User: The target is a CSD domain-containing protein from the Parcubacteria group: MPKKEFGTVKFYNIAKSYGFIESDGKDDIFFPFKAFADDVTAGDVRKLKGAKVEFTTEPGKEGKVFVKNLRPVSAKK

The starting antibody Fv, with heavy (HC) and light (LC) chains each numbered sequentially, is: VH: QVQLVQSGAEVKKPGASVKVSCKAFGYTFTDKYMHWVRQAPGQGLEWVGWILDDDEITRYAQKFQGRVTMTRDTSISTAYMELSRLRSDDTAVYYCARNGIHSIRNLASWGQGTMVTVSS VL: DIQMTQSPSSVSASVGDRVTIACQASQYIYDYVNWYQQRPGKAPQLLIYKASNLQSGVPSRFSGSGSGTDFTLTINSLQPEDFATYYCQQQDFGASTFGGGTKLEIK

A model of the two together, with the target as the first chain:
Amino acid sequence: MPKKEFGTVKFYNIAKSYGFIESDGKDDIFFPFKAFADDVTAGDVRKLKGAKVEFTTEPGKEGKVFVKNLRPVSAKK
Amino acid sequence: QVQLVQSGAEVKKPGASVKVSCKAFGYTFTDKYMHWVRQAPGQGLEWVGWILDDDEITRYAQKFQGRVTMTRDTSISTAYMELSRLRSDDTAVYYCARNGIHSIRNLASWGQGTMVTVSS
Amino acid sequence: DIQMTQSPSSVSASVGDRVTIACQASQYIYDYVNWYQQRPGKAPQLLIYKASNLQSGVPSRFSGSGSGTDFTLTINSLQPEDFATYYCQQQDFGASTFGGGTKLEIK
């Protein structure tokens, strides 16, 4: 079962379709547009800078980490 | 569901410009990305670019950078693609396409296409 | 940019046959591949999204599979209306890339 992780989007470049997630005490985590969860909207994308997000990761080759199922954490009541 | 209706066929001379429109009907105003894809006669699909609605943030395929401009008028739910300095190899059907309501990663709705013919 | 290599470029088959079309990405794209059907003279139509999910209204004889870099579209009982060209596609906001297409001709 993939473990859910959390972070804060450092930035997301809409035109170039990539961004980074801040990790406390660790290197920033790259993510492309294809990392988004299926329910992410264009409106969500516009508000990504500084947003709290949840995601999972898959290990890649050569120590790479692939972000998956990335979505904003809803500030629900 | 969403219906995309494009402007009619165009015949242009080399060096001219063409502007194709794509009007959205039906479903609620929730999707903001509009893609343009072309297809030369007898050939495959070629992505031209996209526009993120009334912010007018765009991304163009490198091949078209400097010759294509995508715009949108959200008050009439219409997107536009303008291609300048036309050449004979720009002859193609130009499609607008939009993502579905469940994912921004697919092109679930397509316009009928607009034939643009560039000839001397 | 991610390149999508599609094979074969054309295939001829009989009604009732099983046909498989392959698509290979130049880099790892998880399962984010879409498949489109384009009948002659018509706009493309979304057939399968995210490698294996059938778009609403698509007959169950169509299926998709794969992940990573290698993907397939399968038609399990070819029908006359399946005469069309099929395209795979990956979509990123930075670039969208289509395969070269596979023309399916029915004998």

Reply: All structures and effects on binding here are computed, not measured.

User: Is HC Lys32 to Asp with HC Leu52 to Gln an improvement or a regression over the starting baseline?

Reply: A predicted regression. Both original residues graze target Ala42, and HC Leu52 also brushes target Ile14 and Arg46. The design cannot be placed reliably on the target, so the cause is unclear.

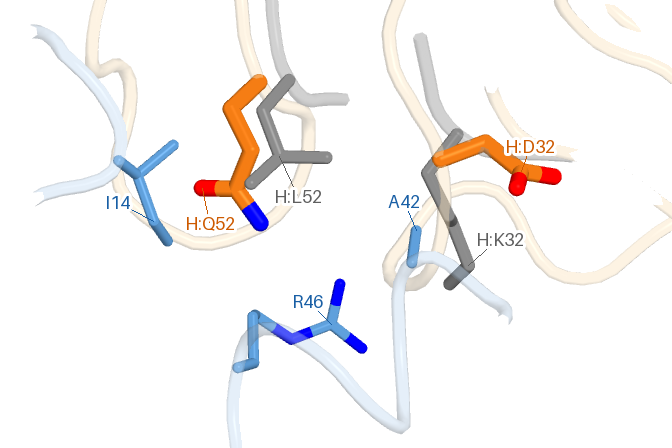
HC Lys32 to Asp and Leu52 to Gln near target Ile14, Ala42 and Arg46, with old side chains gray, new ones orange and target residues blue. The close-ups each come from a single predicted structure, whose polar contacts are dashed; a bond that most other predictions lack is treated as absent in the text.

User: Does LC Gln91 to Phe with LC Asp92 to Thr strengthen, weaken or preserve binding?

Reply: Weakens, by this estimate. LC Gln91 lightly touches target Phe33, as LC Asp92 does target Pro32 and Lys34. Without a dependable model of the new complex, these faint contacts explain little.

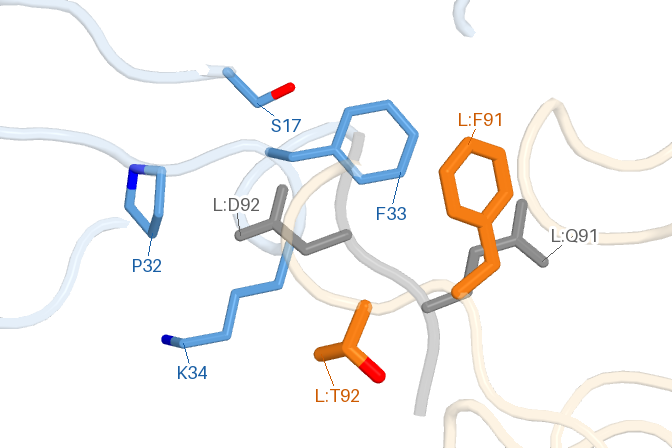
LC Gln91 to Phe and Asp92 to Thr near target Pro32, Phe33 and Lys34.

User: I only want designs that improve binding. Does HC Arg59 to Tyr with LC Asp92 to Glu qualify?

Reply: It doesn't; predicted binding goes down. Replacing HC Arg59 may cost its hydrogen bond to the target Ala15 backbone, while the LC change lengthens an acid that makes little contact. The new arrangement is uncertain.

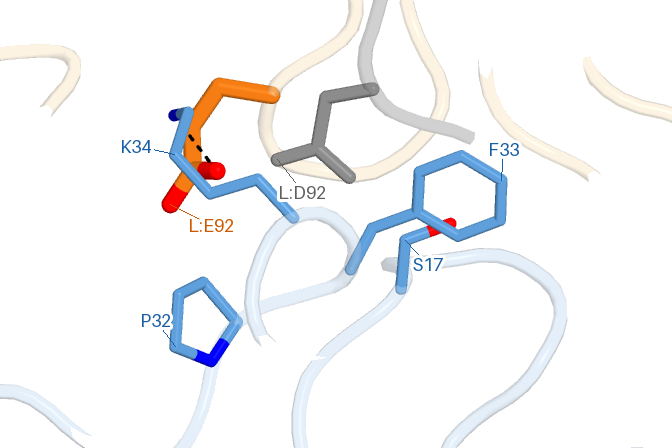
LC Asp92 to Glu near target Pro32, Phe33 and Lys34.

User: Gain, loss or no change from HC Lys32 to Tyr with HC Ile57 to Gly?

Reply: A large predicted gain, making this the baseline. HC Tyr32 only grazes target Ala42, as lysine does, and HC Gly57 gives up packing against target Ile14 and Ala15. Elsewhere, HC Leu52 settles against target Ala42 and Val45, and the HC Thr30 backbone hydrogen-bonds to target Arg46, which loses its salt bridges to HC Asp53 and Asp55. Glycine may let the loop sit differently, but either change could be responsible.

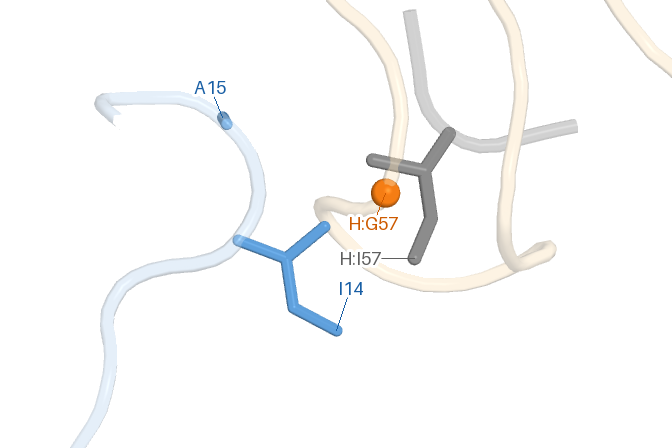
HC Ile57 to Gly near target Ile14 and Ala15.

User: Would HC Asp31 to Phe with HC Asp53 to Glu bind better or worse than the baseline?

Reply: Worse, as modelled. The longer HC Glu53 reaches target Arg46 for a salt bridge, but HC Asp31's bridge to that arginine disappears, and the phenylalanine merely skims target Ala42 and Gly43. The exchange apparently doesn't pay.

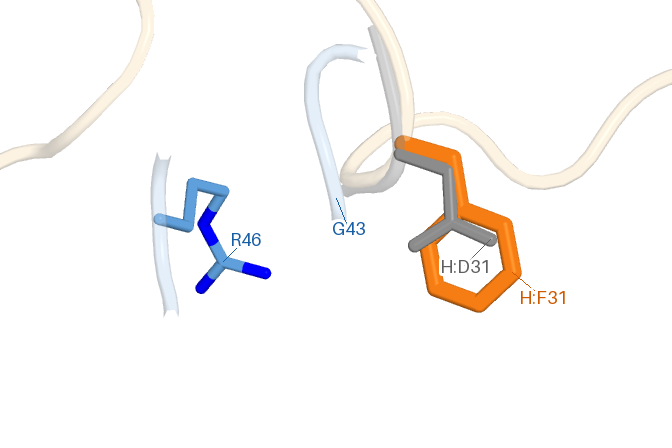
HC Asp31 to Phe near target Gly43 and Arg46.

User: Is HC Trp50 to Val with LC Phe93 to Gln an improvement or a regression?

Reply: A large predicted regression. In the baseline, HC Trp50 rests against target Ile14 and LC Phe93 against target Lys34. No reliable complex emerges, but valine plausibly covers the isoleucine less well than a broad ring does.

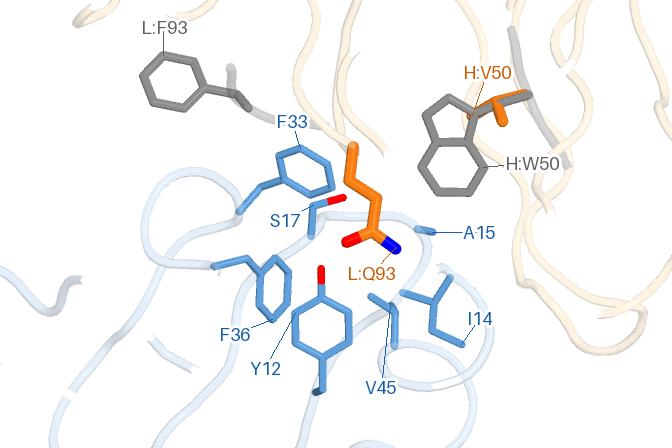
HC Trp50 to Val and LC Phe93 to Gln, overlaid on the baseline pose, near target Ile14, Ser17 and Phe33.

User: What is your estimate for HC Arg105 to Ser with LC Tyr32 to Asp?

Reply: Much weaker predicted binding. HC Arg105 hydrogen-bonds to the backbone of target Phe33, Lys34 and Phe36 and pairs with target Asp38, while LC Tyr32 packs and hydrogen-bonds with target Lys34. The new placement is uncertain, but serine is probably too short to span the arginine's network.

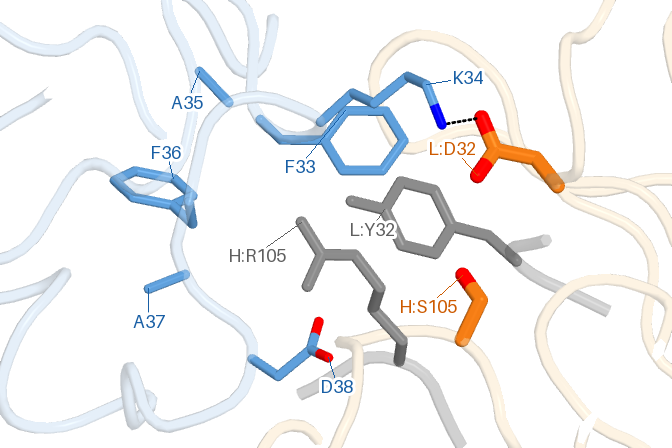
HC Arg105 to Ser and LC Tyr32 to Asp along target Phe33 through Asp38.

User: Does LC Tyr30 to Thr with LC Asp92 to Phe qualify as an improvement?

Reply: It qualifies; predicted binding goes up, and this becomes the baseline. LC Thr30 drops the tyrosine's contact with target Lys34. LC Phe92 lies against that lysine without the aspartate's salt bridge, suggesting that covering its hydrocarbon stem can substitute for pairing its charge. Hydrogen bonds also appear from HC Arg59 to target Ser17 and from LC Tyr32 to target Asp38.

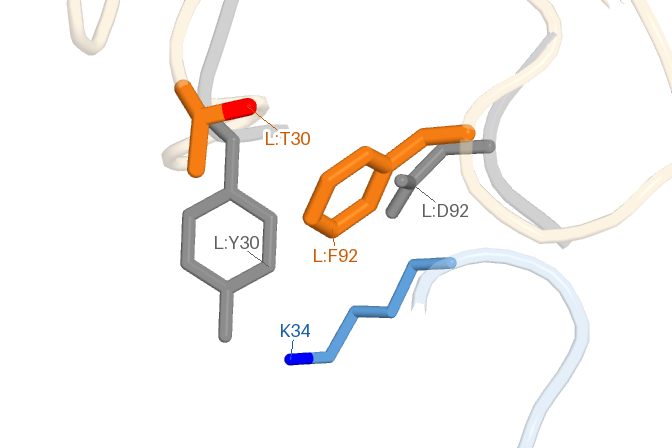
LC Tyr30 to Thr and Asp92 to Phe near target Lys34.

User: Gain, loss or no change from HC Thr58 to Ile with HC Arg105 to Pro?

Reply: A large predicted loss. HC position 58 hardly touches target Ala15 either way. HC Pro105 still meets target Phe33, but it cannot donate the arginine's hydrogen bonds or pair with target Asp38, and the antibody shifts. Losing that network is the likelier cause.

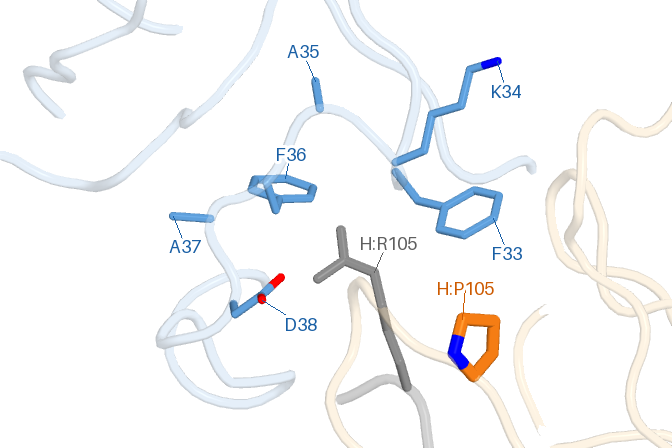
HC Arg105 to Pro along target Phe33 through Asp38.

User: Would HC Ile101 to Glu with LC Phe93 to Asp bind better or worse?

Reply: Neither; predicted binding is about the same, so the baseline stays. HC Glu101 loses a marginal contact with target Thr41. LC Asp93 gives up packing against target Lys34 and only brushes target Ser17 and Phe33. Neither original side chain seems essential here.

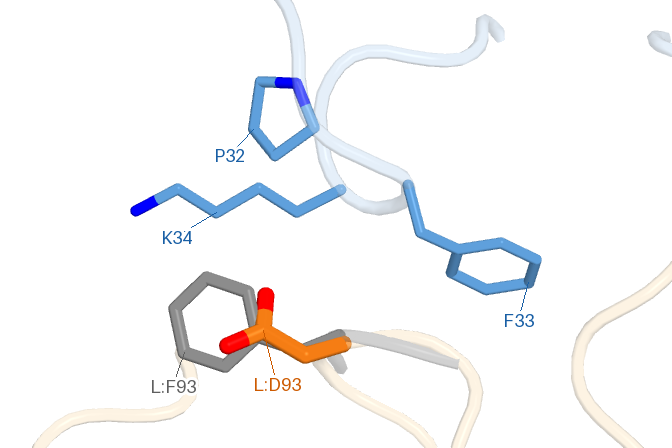
LC Phe93 to Asp near target Pro32, Phe33 and Lys34.

User: Is HC Thr30 to Asp with HC Leu52 to Val an improvement or a regression?

Reply: A predicted regression. HC Asp30 keeps the backbone hydrogen bond to target Arg46, though HC Asp31 loses its salt bridge there. HC Val52 still meets target Ala42 and Arg46 but lacks leucine's packing against target Ile14 and Val45, so it may be too short for this hydrophobic patch.

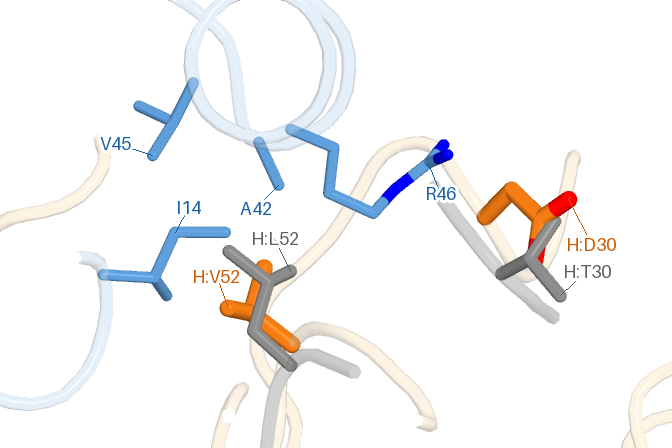
HC Thr30 to Asp and Leu52 to Val near target Ile14, Ala42, Val45 and Arg46.

User: Does HC Tyr33 to Pro with LC Gly94 to Thr strengthen, weaken or preserve binding?

Reply: Weakens it greatly, by this estimate. HC Tyr33 covers target Ala42, and LC Gly94 grazes target Ser17 and Phe33. The design has no trustworthy placement; losing the ring or distorting either loop could be responsible.

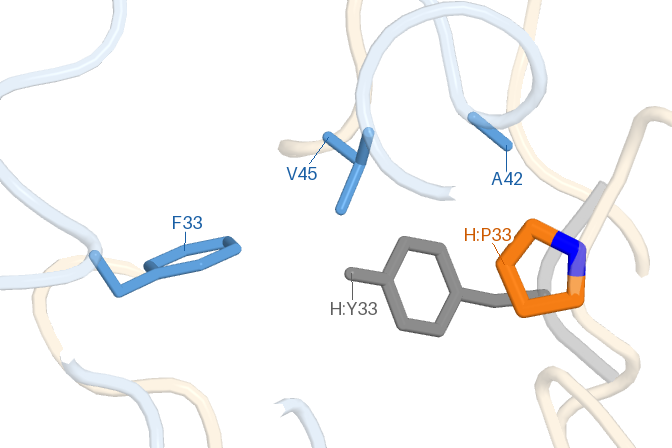
HC Tyr33 to Pro near target Phe33, Ala42 and Val45.

User: Does LC Phe92 to Tyr with LC Gly94 to Tyr make the cut?

Reply: It doesn't; predicted binding falls sharply. LC Tyr92 keeps the packing against target Lys34, while LC Tyr94 presses on target Ser17 and Phe33, which glycine scarcely reaches. However, HC Arg59 loses its hydrogen bond to target Ser17, and HC Arg105 its salt bridge to target Asp38. The added bulk may crowd the interface.

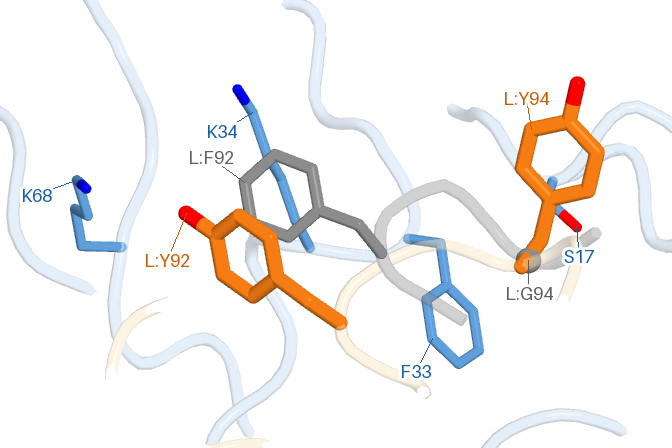
LC Phe92 to Tyr and Gly94 to Tyr near target Ser17, Phe33 and Lys34.

User: Gain, loss or no change from LC Tyr32 to Phe with LC Phe93 to Met?

Reply: A predicted gain, and both changes join the baseline. LC Phe32 trades a hydrogen bond to target Asp38 for packing against target Lys34. Flexible LC Met93 keeps contact with that lysine and adds target Pro32, so nonpolar coverage seems to suit this area. HC Asp53 also regains its salt bridge to target Arg46, while HC Arg105 loses its bridge to target Asp38.

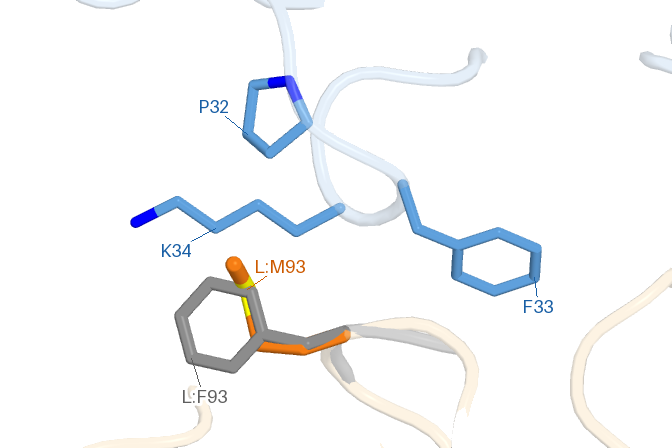
LC Phe93 to Met near target Pro32, Phe33 and Lys34.

User: Would HC Leu52 to Ala with LC Phe92 to Ile bind better or worse?

Reply: Far worse, as modelled. LC Ile92 preserves the packing and backbone hydrogen bond with target Lys34. HC Leu52 nestles among target Ile14, Ala42, Val45 and Arg46, whereas alanine only skims the isoleucine and arginine. Leaving that patch uncovered is the more likely cause.

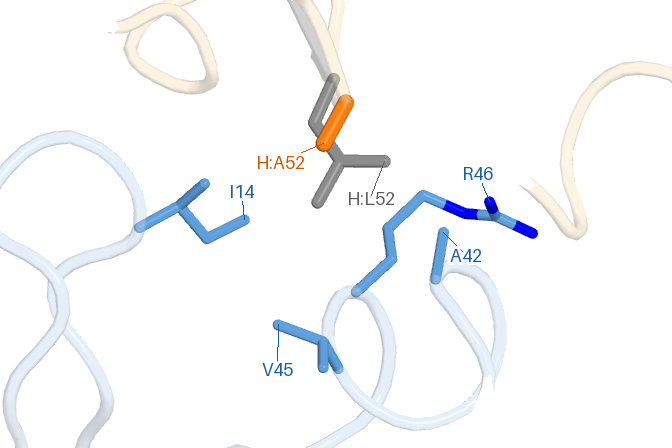
HC Leu52 to Ala near target Ile14, Ala42, Val45 and Arg46.

User: Is HC Ile104 to Leu with LC Met93 to Asp an improvement or a regression?

Reply: A predicted regression. HC Leu104 keeps isoleucine's contacts with target Phe33, Phe36, Val40, Thr41 and Ala42 and adds Val45. LC Asp93 loses the packing against target Pro32 and Lys34, and LC Phe92 loses its backbone hydrogen bond. That may explain it, but aspartate is tolerated there in an earlier design, so the leucine may contribute too.

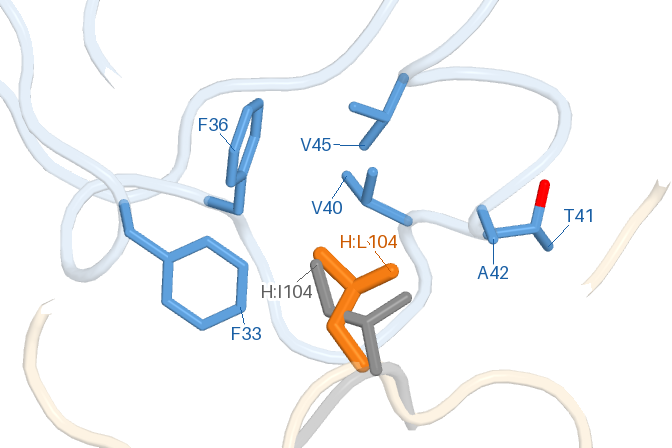
HC Ile104 to Leu near target Phe33, Phe36, Val40 and Val45.

User: What is your estimate for HC Tyr33 to Glu with HC Asn99 to Asp?

Reply: Much weaker predicted binding. HC Tyr33 lies against target Ala42, which HC Asn99 just brushes. Acids probably suit this nonpolar spot poorly, though there is no dependable structure to confirm it.

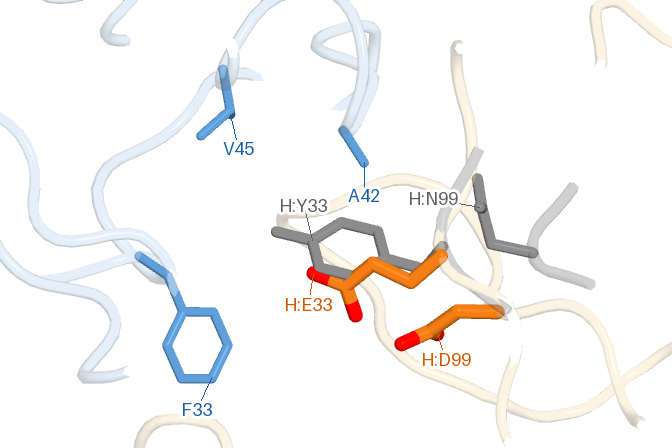
HC Tyr33 to Glu and Asn99 to Asp near target Phe33, Ala42 and Val45.

User: Which design is best overall?

Reply: The one combining HC Lys32 to Tyr and Ile57 to Gly with LC Tyr30 to Thr, Tyr32 to Phe, Asp92 to Phe and Phe93 to Met. Its interface is confidently modelled, and it is predicted to bind far better than the start: VH: QVQLVQSGAEVKKPGASVKVSCKAFGYTFTDYYMHWVRQAPGQGLEWVGWILDDDEGTRYAQKFQGRVTMTRDTSISTAYMELSRLRSDDTAVYYCARNGIHSIRNLASWGQGTMVTVSS VL: DIQMTQSPSSVSASVGDRVTIACQASQYITDFVNWYQQRPGKAPQLLIYKASNLQSGVPSRFSGSGSGTDFTLTINSLQPEDFATYYCQQQFMGASTFGGGTKLEIK

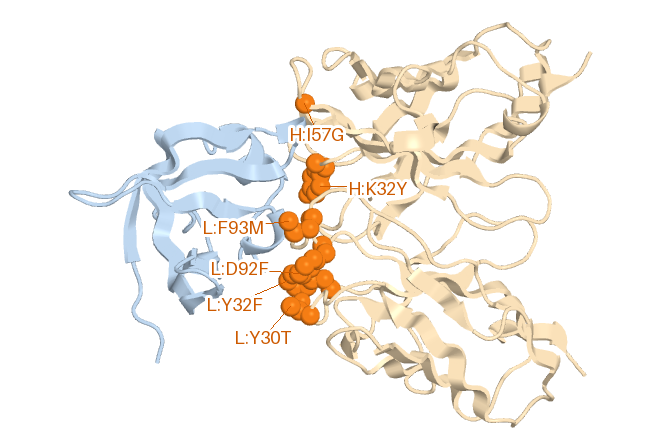
The whole final complex, with the target pale blue, the binder pale orange and side chains that differ from the start as orange spheres.

User: What does this target want from a binder?

Reply: The predictions favor hydrophobic coverage supported by hydrogen bonds to the target's backbone, though paired changes leave individual roles inferred. On HC, that means Leu52 reaching across target Ile14, Ala42 and Val45, aromatic Tyr33 and Trp50 against target Ala42 and Ile14, and Ile104 against target Phe33, Phe36 and Val40. HC Arg105 supplies a long donor for the backbone of target Phe33, Lys34 and Phe36; its salt bridge appears dispensable.

On LC, they favor nonpolar Phe32, Phe92 and Met93 around target Lys34. Polar partners complete the site: HC Asp53 for target Arg46, HC Arg59 for target Ser17, and LC Lys50 for target Asp38.

They also favor keeping HC Tyr32 and Gly57 together and LC position 94 small. They disfavor shortening HC Leu52 or making it polar, removing the rings at HC positions 33 and 50, and replacing HC Arg105 with a short side chain.